Researcher: The binder covers a surface where helices lie beside a beta strand's edge on the target, a bacterial Roadblock/LC7 domain-containing protein.

Target: MKMNGEVKQKINDALSHLIWETSSKCVFLVDINGNLISAAGYTGDIDTVDLASLSASHFAATAALARMMNDNKFTVLFHKGKKESIDINKVGSKYLLVTVFGEKTVLGVLQKETKKTIDSLESILKEYSKVEEKPIKDVKNTLSQEIDSLLKDM

Starting minibinder: DEEVELRSEDGSRLVLERREDGDDTLYTLRNSKPGEPDRVMTLRVAPDGSYRREGADPPDPDSPLARRAVQAMISIFDIFRPGSAAALQ

A model of the two together, with the target as the first chain:
């Protein structure tokens, strides 16, 4: 209990620091299965559990489409919206850092501070989850094959 | 018009764009690899959900995997619709 509470606080502090440095709206740490680990910032009208699930699905689906093109491992997804944008970065092999931001955020600052935050989170999460050995990519191969078939039928 | 960009460790990028064309929606995929020309393709999706690659025969609409792929492309831009998760619109 005390050790989980301390790790959770360290995670939340890292997310809050990112918001402070970037003026982003909110930030989430999500596992690749869509479970919400921690959230910080303004989430008033947002169902954070649903957002976590949708963000993981978004990253997985988009990465599968991308891998059909050249079998590369994507680590960054940037979605430019009309009013707000979302930046999703891999943290190790098991987590995603999801940042929601608008006009107040300078993209270059976000990219720089995000890299620092990912490094911090990887260190914290290594202590929290020592070993993750389950393959993450197997589901994506099937979707990638189907999309590649569609693209070949030009 | 909305845009989604993915980057990989080797510098490869995939850019997806969505635009409206009459009643149809066009999705453009641009794949950029270092040292290679860009590869670009466009998918046209009708309001009834039917789709085709421009200049190609339509894929088999009964394939569950083809339907999931088209749904994934559509959901990429609609993931944050008004409602529980749609604050980004």
């Amino acid at each position: 209990m005390k050790m989980n509470g301390e790790v959770k606080q360290k995670i939340n502090d890292a997310l809050s620091h990112l918001i402070w440095e970037t003026s982003s709206k909110c930030v989430f740490l999500v596992d690749i299965n869509g479970n919400l680990i921690s959230a910080a910032g303004y989430t008033g009208d947002i169902d954070t559990v649903d957002l976590a699930s949708l963000s993981a699905s978004h990253f997985a689906a988009t990465a599968a489409l991308a891998r059909m093109m050249n079998d590369n491992k994507f680590t960054v997804l940037f979605h430019k919206g009309k009013k707000e944008s979302i930046d999703i970065n891999k943290v190790g092999s098991k987590y995603l850092l999801v940042t929601v931001f608008g006009e107040k955020t300078v993209l270059g600052v976000l990219q720089k501070e995000t890299k620092k935050t990912i490094d911090s989170l990887e260190s914290i999460l290594k202590e929290y989850s020592k070993v993750e050995e389950k393959p993450i990519k197997d589901v994506k191969n099937t979707l990638s094959q189907e999309i590649d078939s569609l693209l070949k039928d030009m | 018009d909305e845009e989604v960009e993915l980057r990989s460790e080797d510098g490869s990028r995939l850019v997806l764009e969505r635009r409206e064309d009459g009643d149809d929606t066009l999705y453009t995929l641009r794949n950029s690899k270092p040292g290679e020309p860009d590869r670009v393709m466009t998918l046209r999706v009708a309001p009834d959900g039917s789709y085709r690659r421009e200049g190609a025969d339509p894929p088999d609409p009964d394939s569950p995997l083809a339907r999931r792929a088209v749904q994934a492309m559509i959901s990429i831009f609609d993931i944050f619709r008004p409602g529980s998760a749609a604050a980004l619109q």

How do they meet?

Modeller: The binder's first strand pairs with the target's backbone between T75 and K80, while its helix and following loop rest mainly against the target's helices. All structures, and all judgements of whether a mutation strengthens, weakens or maintains binding, are computed rather than measured. Each variant is compared with the reference, the best design so far. Residues are the binder's unless I assign them to the target.

Researcher: What does V4Q+M41Y do?

Modeller: It is predicted to bind worse. V4, on the first strand, lies against target H58, L77 and H79, while M41, on the fourth, has no lasting contact. The variant cannot be placed reliably. Polar glutamine may suit that site poorly, though either mutation could be responsible.

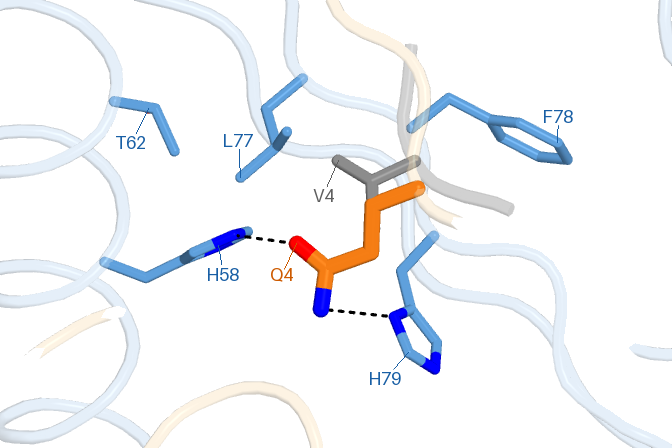
V4Q beside target H58, L77 and H79, with the old side chain gray, the new orange and target residues blue. Here and below, any dashes link polar atoms that lie close in one sampled model; the discussion ignores those that don't recur across predictions.

Researcher: And L6K+D10F?

Modeller: The predicted effect is strongly negative. L6 sits among target T62, F74 and L77, whereas loop residue D10 only grazes target N72. No dependable arrangement emerges, plausibly because lysine brings a charge into a largely nonpolar site.

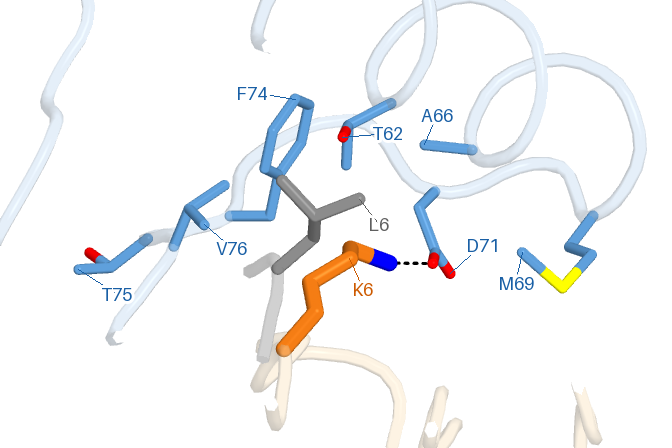
L6K with target T62, A66 and F74.

Researcher: What about E3I+L6M?

Modeller: This variant is predicted to bind more tightly and becomes the reference. I3 keeps the backbone hydrogen bond to target K80 and now also leans against that residue. M6 retains leucine's partners and reaches target F59 and A63. Flexible methionine may fill the site better, but neither mutation is tested alone.

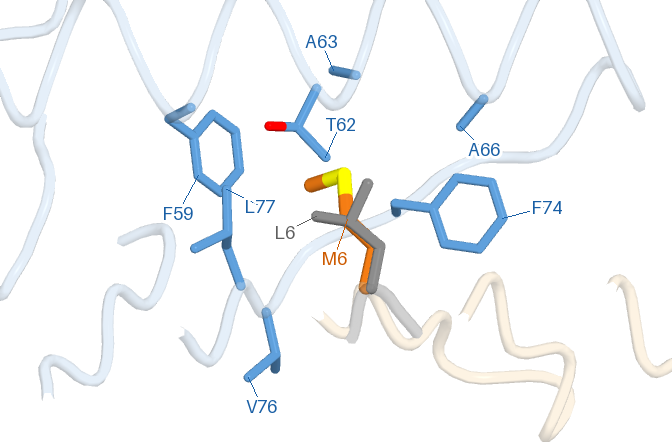
L6M among target F59, T62, A63, F74 and L77.

Researcher: How does V4A+R7K fare?

Modeller: It is predicted to bind far worse. V4 contacts target H58, L77 and H79, and R7 pairs with the backbone of target T75 and V76. The new complex is too uncertain to describe. Since lysine keeps the charge, I suspect alanine's lost bulk.

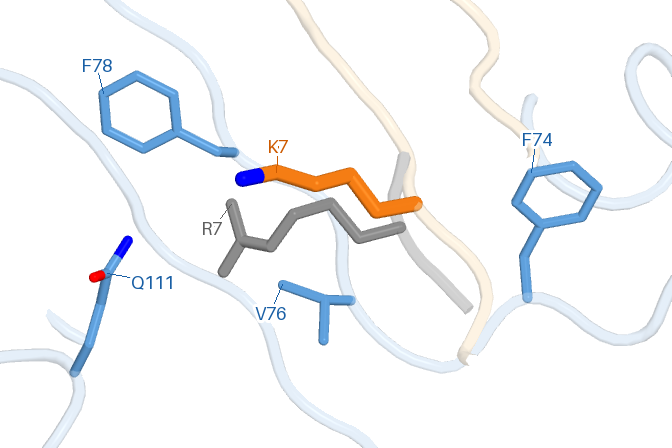
R7K near target F74, V76 and F78.

Researcher: What happens with L16K+L88A?

Modeller: Binding is predicted to be much weaker. L16, on the second strand, meets target L65, and L88, in the terminal loop, meets target E84, S85 and I86. The variant has no trustworthy placement. Charging one hydrophobic contact and shrinking another could each contribute.

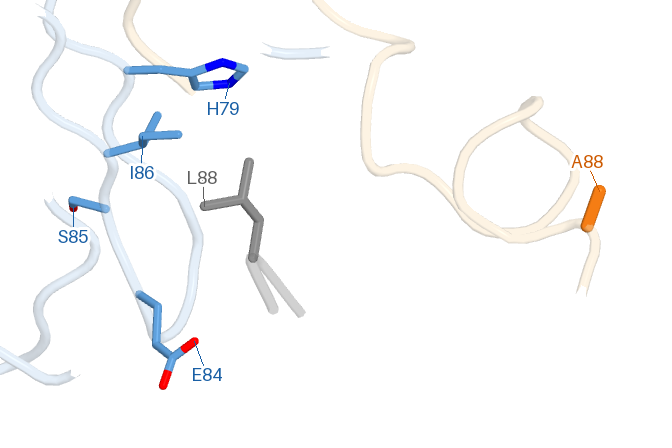
L88A, overlaid on the earlier design's pose, with target E84, S85 and I86.

Researcher: And M6L+E9R+N31I?

Modeller: The predicted effect is negative. Leucine keeps target T62 and F74 but loses target F59, A63 and L77. Loop position 9 stays marginal, third-strand position 31 loses its faint touch on target M69, and E2's hydrogen bond to target H79 disappears. This fits a preference for methionine without isolating it.

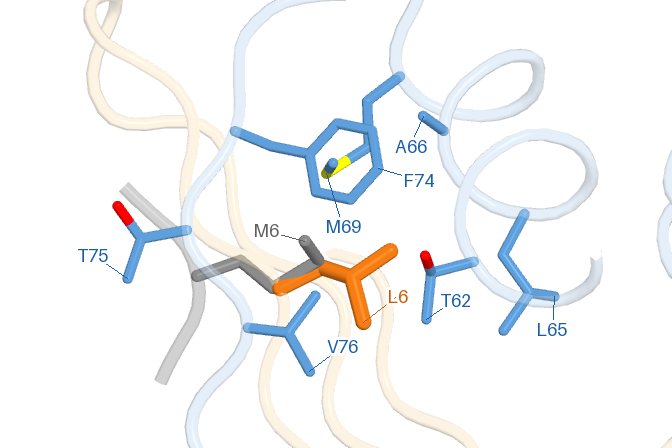
M6L beside target T62, A66 and F74.

Researcher: What does I76Y+A87M do?

Modeller: The pair is predicted to be very damaging. I76, on the helix, nestles against target A61, T62 and L65, while loop residue A87 skims target E84. Tyrosine may be too bulky between the helices, although there is no reliable structure to confirm that.

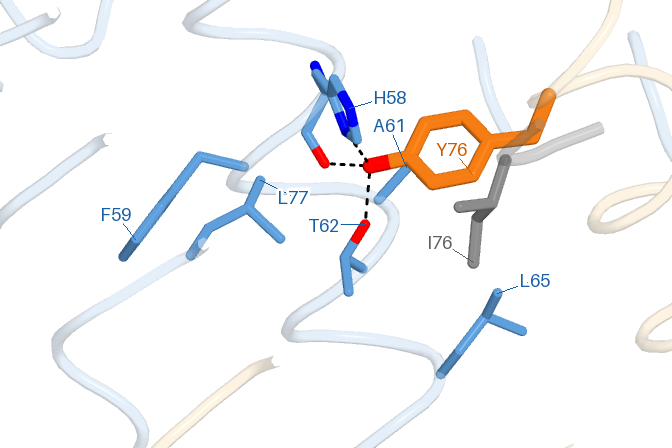
I76Y with target H58, A61, T62 and L65.

Researcher: How about S8K+K33M?

Modeller: It is predicted to bind better, so both mutations carry forward. S8 touches only target F74. K8 keeps that contact, lies along target K73, forms a salt bridge with target D71 and hydrogen bonds to the backbone of target N72. Loop position 33 goes from brushing target N70 to resting against target D71, which N31 now also hydrogen bonds to. Lysine's reach and charge seem suited to this target loop, though M33 may share the credit.

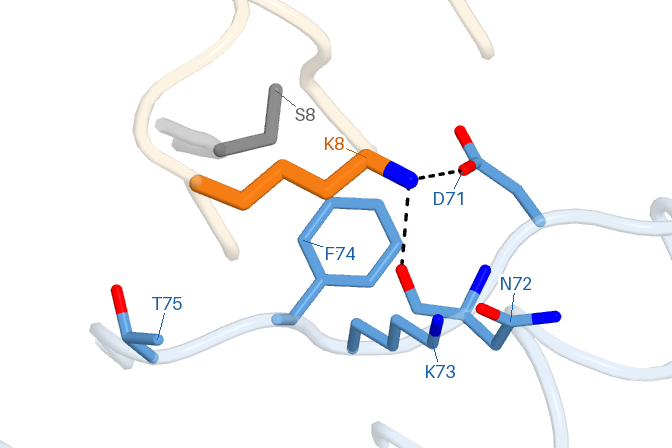
S8K beside target D71, N72, K73 and F74.

Researcher: And R13Q+R39E?

Modeller: This one is predicted to bind far more weakly. Second-strand position 13 loses a slight contact with target F74. On the fourth strand, R39 lies against target M69 and hydrogen bonds to its backbone, whereas glutamate, which cannot donate that bond, hardly reaches it. K8 also loses its salt bridge and hydrogen bond, suggesting a wider disturbance.

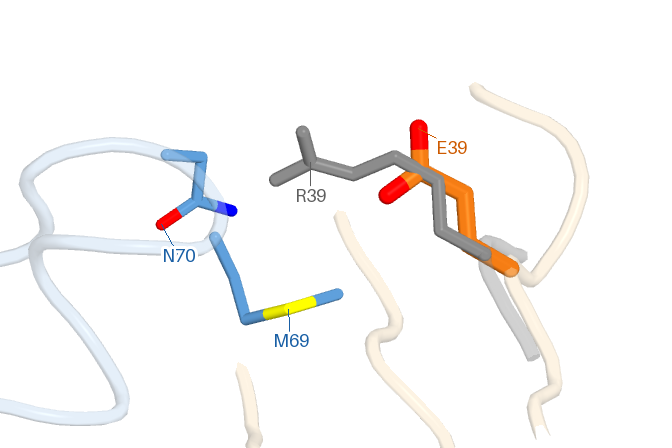
R39E with target M69 and N70.

Researcher: What of L14R+A72G+A85V?

Modeller: The predicted effect is strongly negative, with no credible placement. L14, on the second strand, contacts target L65, A66 and F74, hydrophobic surroundings that probably disfavor arginine. A72 has no stable contact, though glycine could loosen its helix, and loop residue A85 only grazes target L51.

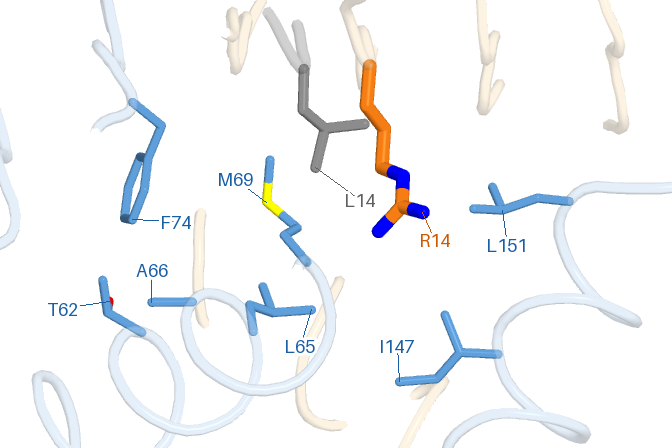
L14R among target L65, A66, M69 and F74.

Researcher: And E5V+M6R+R68E?

Modeller: It is predicted to bind much worse, and its geometry is unresolved. E5 pairs with target F78 through the backbone, which valine could also do, and helix residue R68 has no persistent partner. The likeliest culprit is arginine in methionine's nonpolar site, echoing L6K.

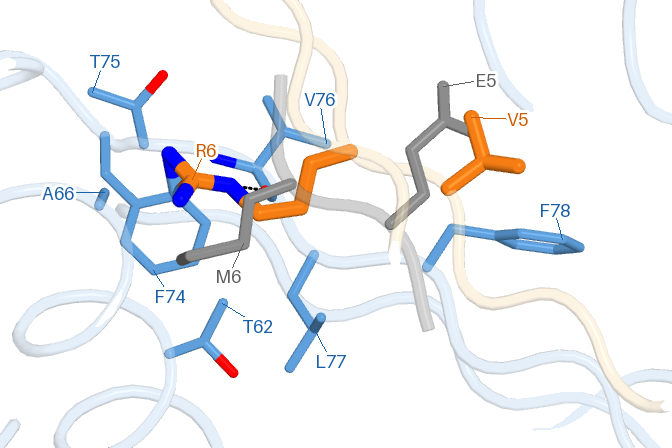
M6R and E5V with target T62, F74, L77 and F78.

Researcher: What does I3D+N31V+S84Y do?

Modeller: Together they are predicted to be highly damaging. Loop residue S84 only skirts the target, while tyrosine settles against target I46, L51, I86 and V100. However, D3 keeps only the backbone bond to target K80, V31 loses the hydrogen bond to target D71, and L14 and L16 leave target L65. These losses may outweigh the added packing.

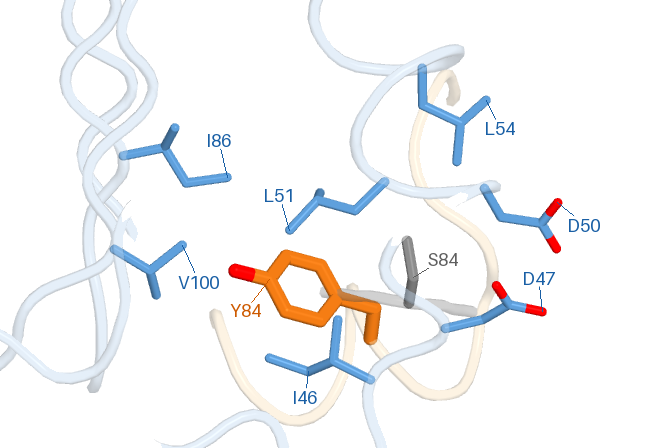
S84Y near target I46, L51, I86 and V100.

Researcher: How does I3E+V40F+L65H compare?

Modeller: It is predicted to bind far worse. E3 keeps the backbone bond to target K80 but loses the packing, E2 leaves target H79, and M6 leaves target L77. Fourth-strand position 40 stays uninvolved, while H65, on the helix, newly meets target D153. An acid at position 3 seems unhelpful despite the nearby lysine, though the other mutations cloud that inference.

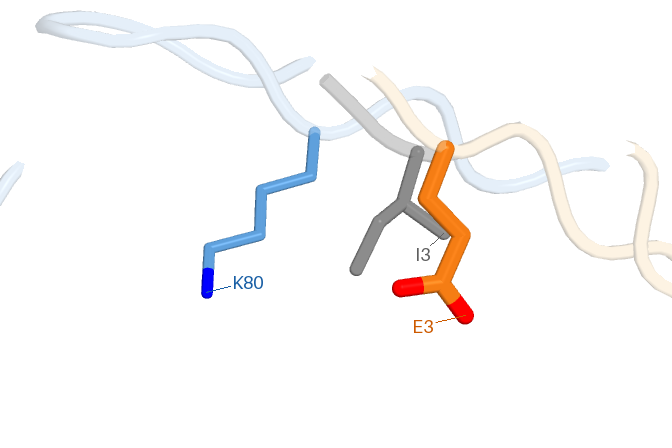
I3E beside target K80.

Researcher: And N31R+A69L+M73L?

Modeller: The combination is predicted to be advantageous and becomes the reference. R31 stays against target M69 and replaces asparagine's hydrogen bond to target D71 with a salt bridge. At formerly unengaged helix positions, L69 meets target M68 and L73 brushes target L65. L14 trades target L65 for target M69. Charge pairing and added hydrophobic contact could both help.

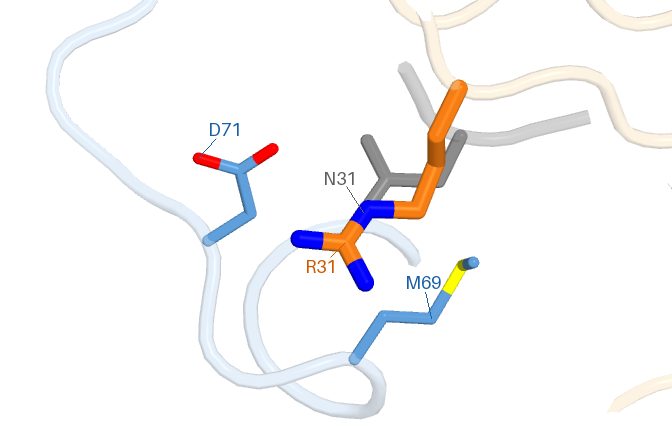
N31R with target M69 and D71.

Researcher: What about R7N+A85M?

Modeller: It is predicted to bind more weakly. N7 preserves the backbone pairing but no longer lies across target V76, perhaps because it is shorter. M85 keeps target I46 and exchanges target D47 for target L51. The contacts do not settle which matters.

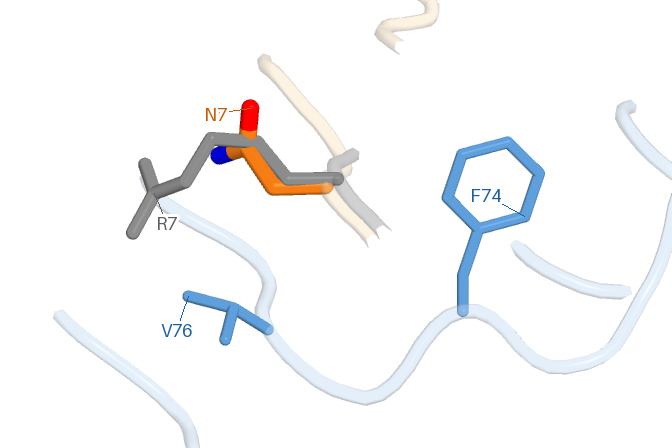
R7N near target F74 and V76, with the old binder overlaid on the new pose.

Researcher: And E5P+R7Q+L88D?

Modeller: The predicted effect is severely negative, leaving no dependable complex. Proline lacks an amide hydrogen and probably disrupts position 5's pairing with target F78. Glutamine shortens the side chain over target V76, and aspartate puts a negative charge where L88 meets acidic target E84 and hydrophobic target I86.

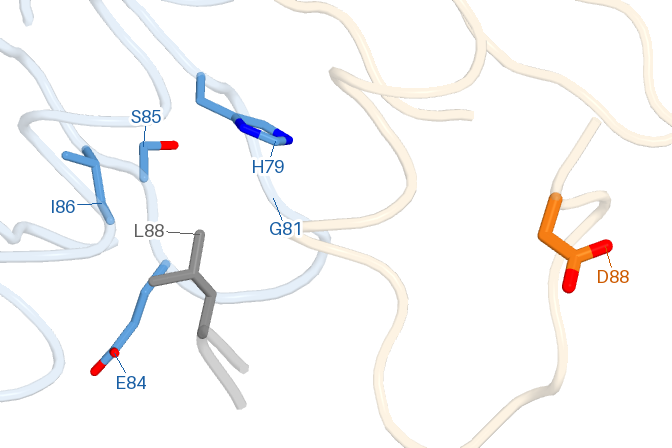
L88D, overlaid on the earlier design's pose, with target E84, S85 and I86.

Researcher: Which design is best overall?

Modeller: The one carrying E3I+L6M+S8K+N31R+K33M+A69L+M73L. It is predicted to bind far better than the start, and its interface is modelled with confidence.

Its sequence: DEIVEMRKEDGSRLVLERREDGDDTLYTLRRSMPGEPDRVMTLRVAPDGSYRREGADPPDPDSPLARRLVQALISIFDIFRPGSAAALQ

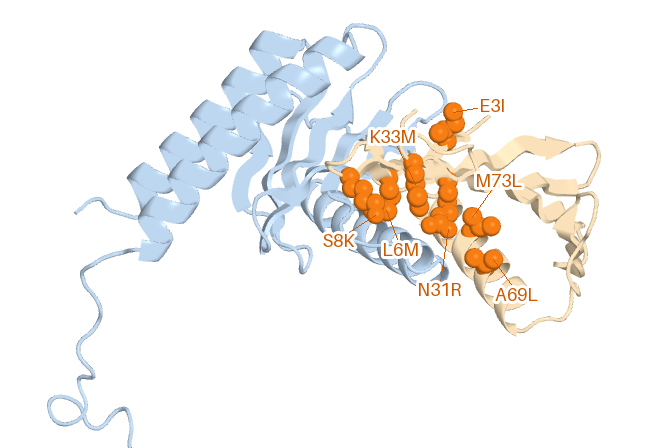
The whole final complex, with the target pale blue, the binder pale orange and side chains that differ from the start as orange spheres.

Researcher: So what does this target want from a binder?

Modeller: The predictions favor a first strand that pairs with the target's edge through positions 3, 5 and 7, with isoleucine at 3, valine at 4 and methionine at 6 supplying nonpolar contact. They favor hydrophobic L14, L16, L69 and I76 against the target's helical face, where the untested I79 and F80 also sit, and L88 beside target I86. Long, positive side chains at 8 and 31 appear to suit target D71, and arginine seems worth keeping at 7 and 39.

They disfavor variants with charges at 6, 14, 16 or 88, acids at 3 or 39, a smaller or polar residue at 4, proline in the pairing strand, or a bulky ring at 76. Because the mutations come in groups, each single-position preference remains an inference.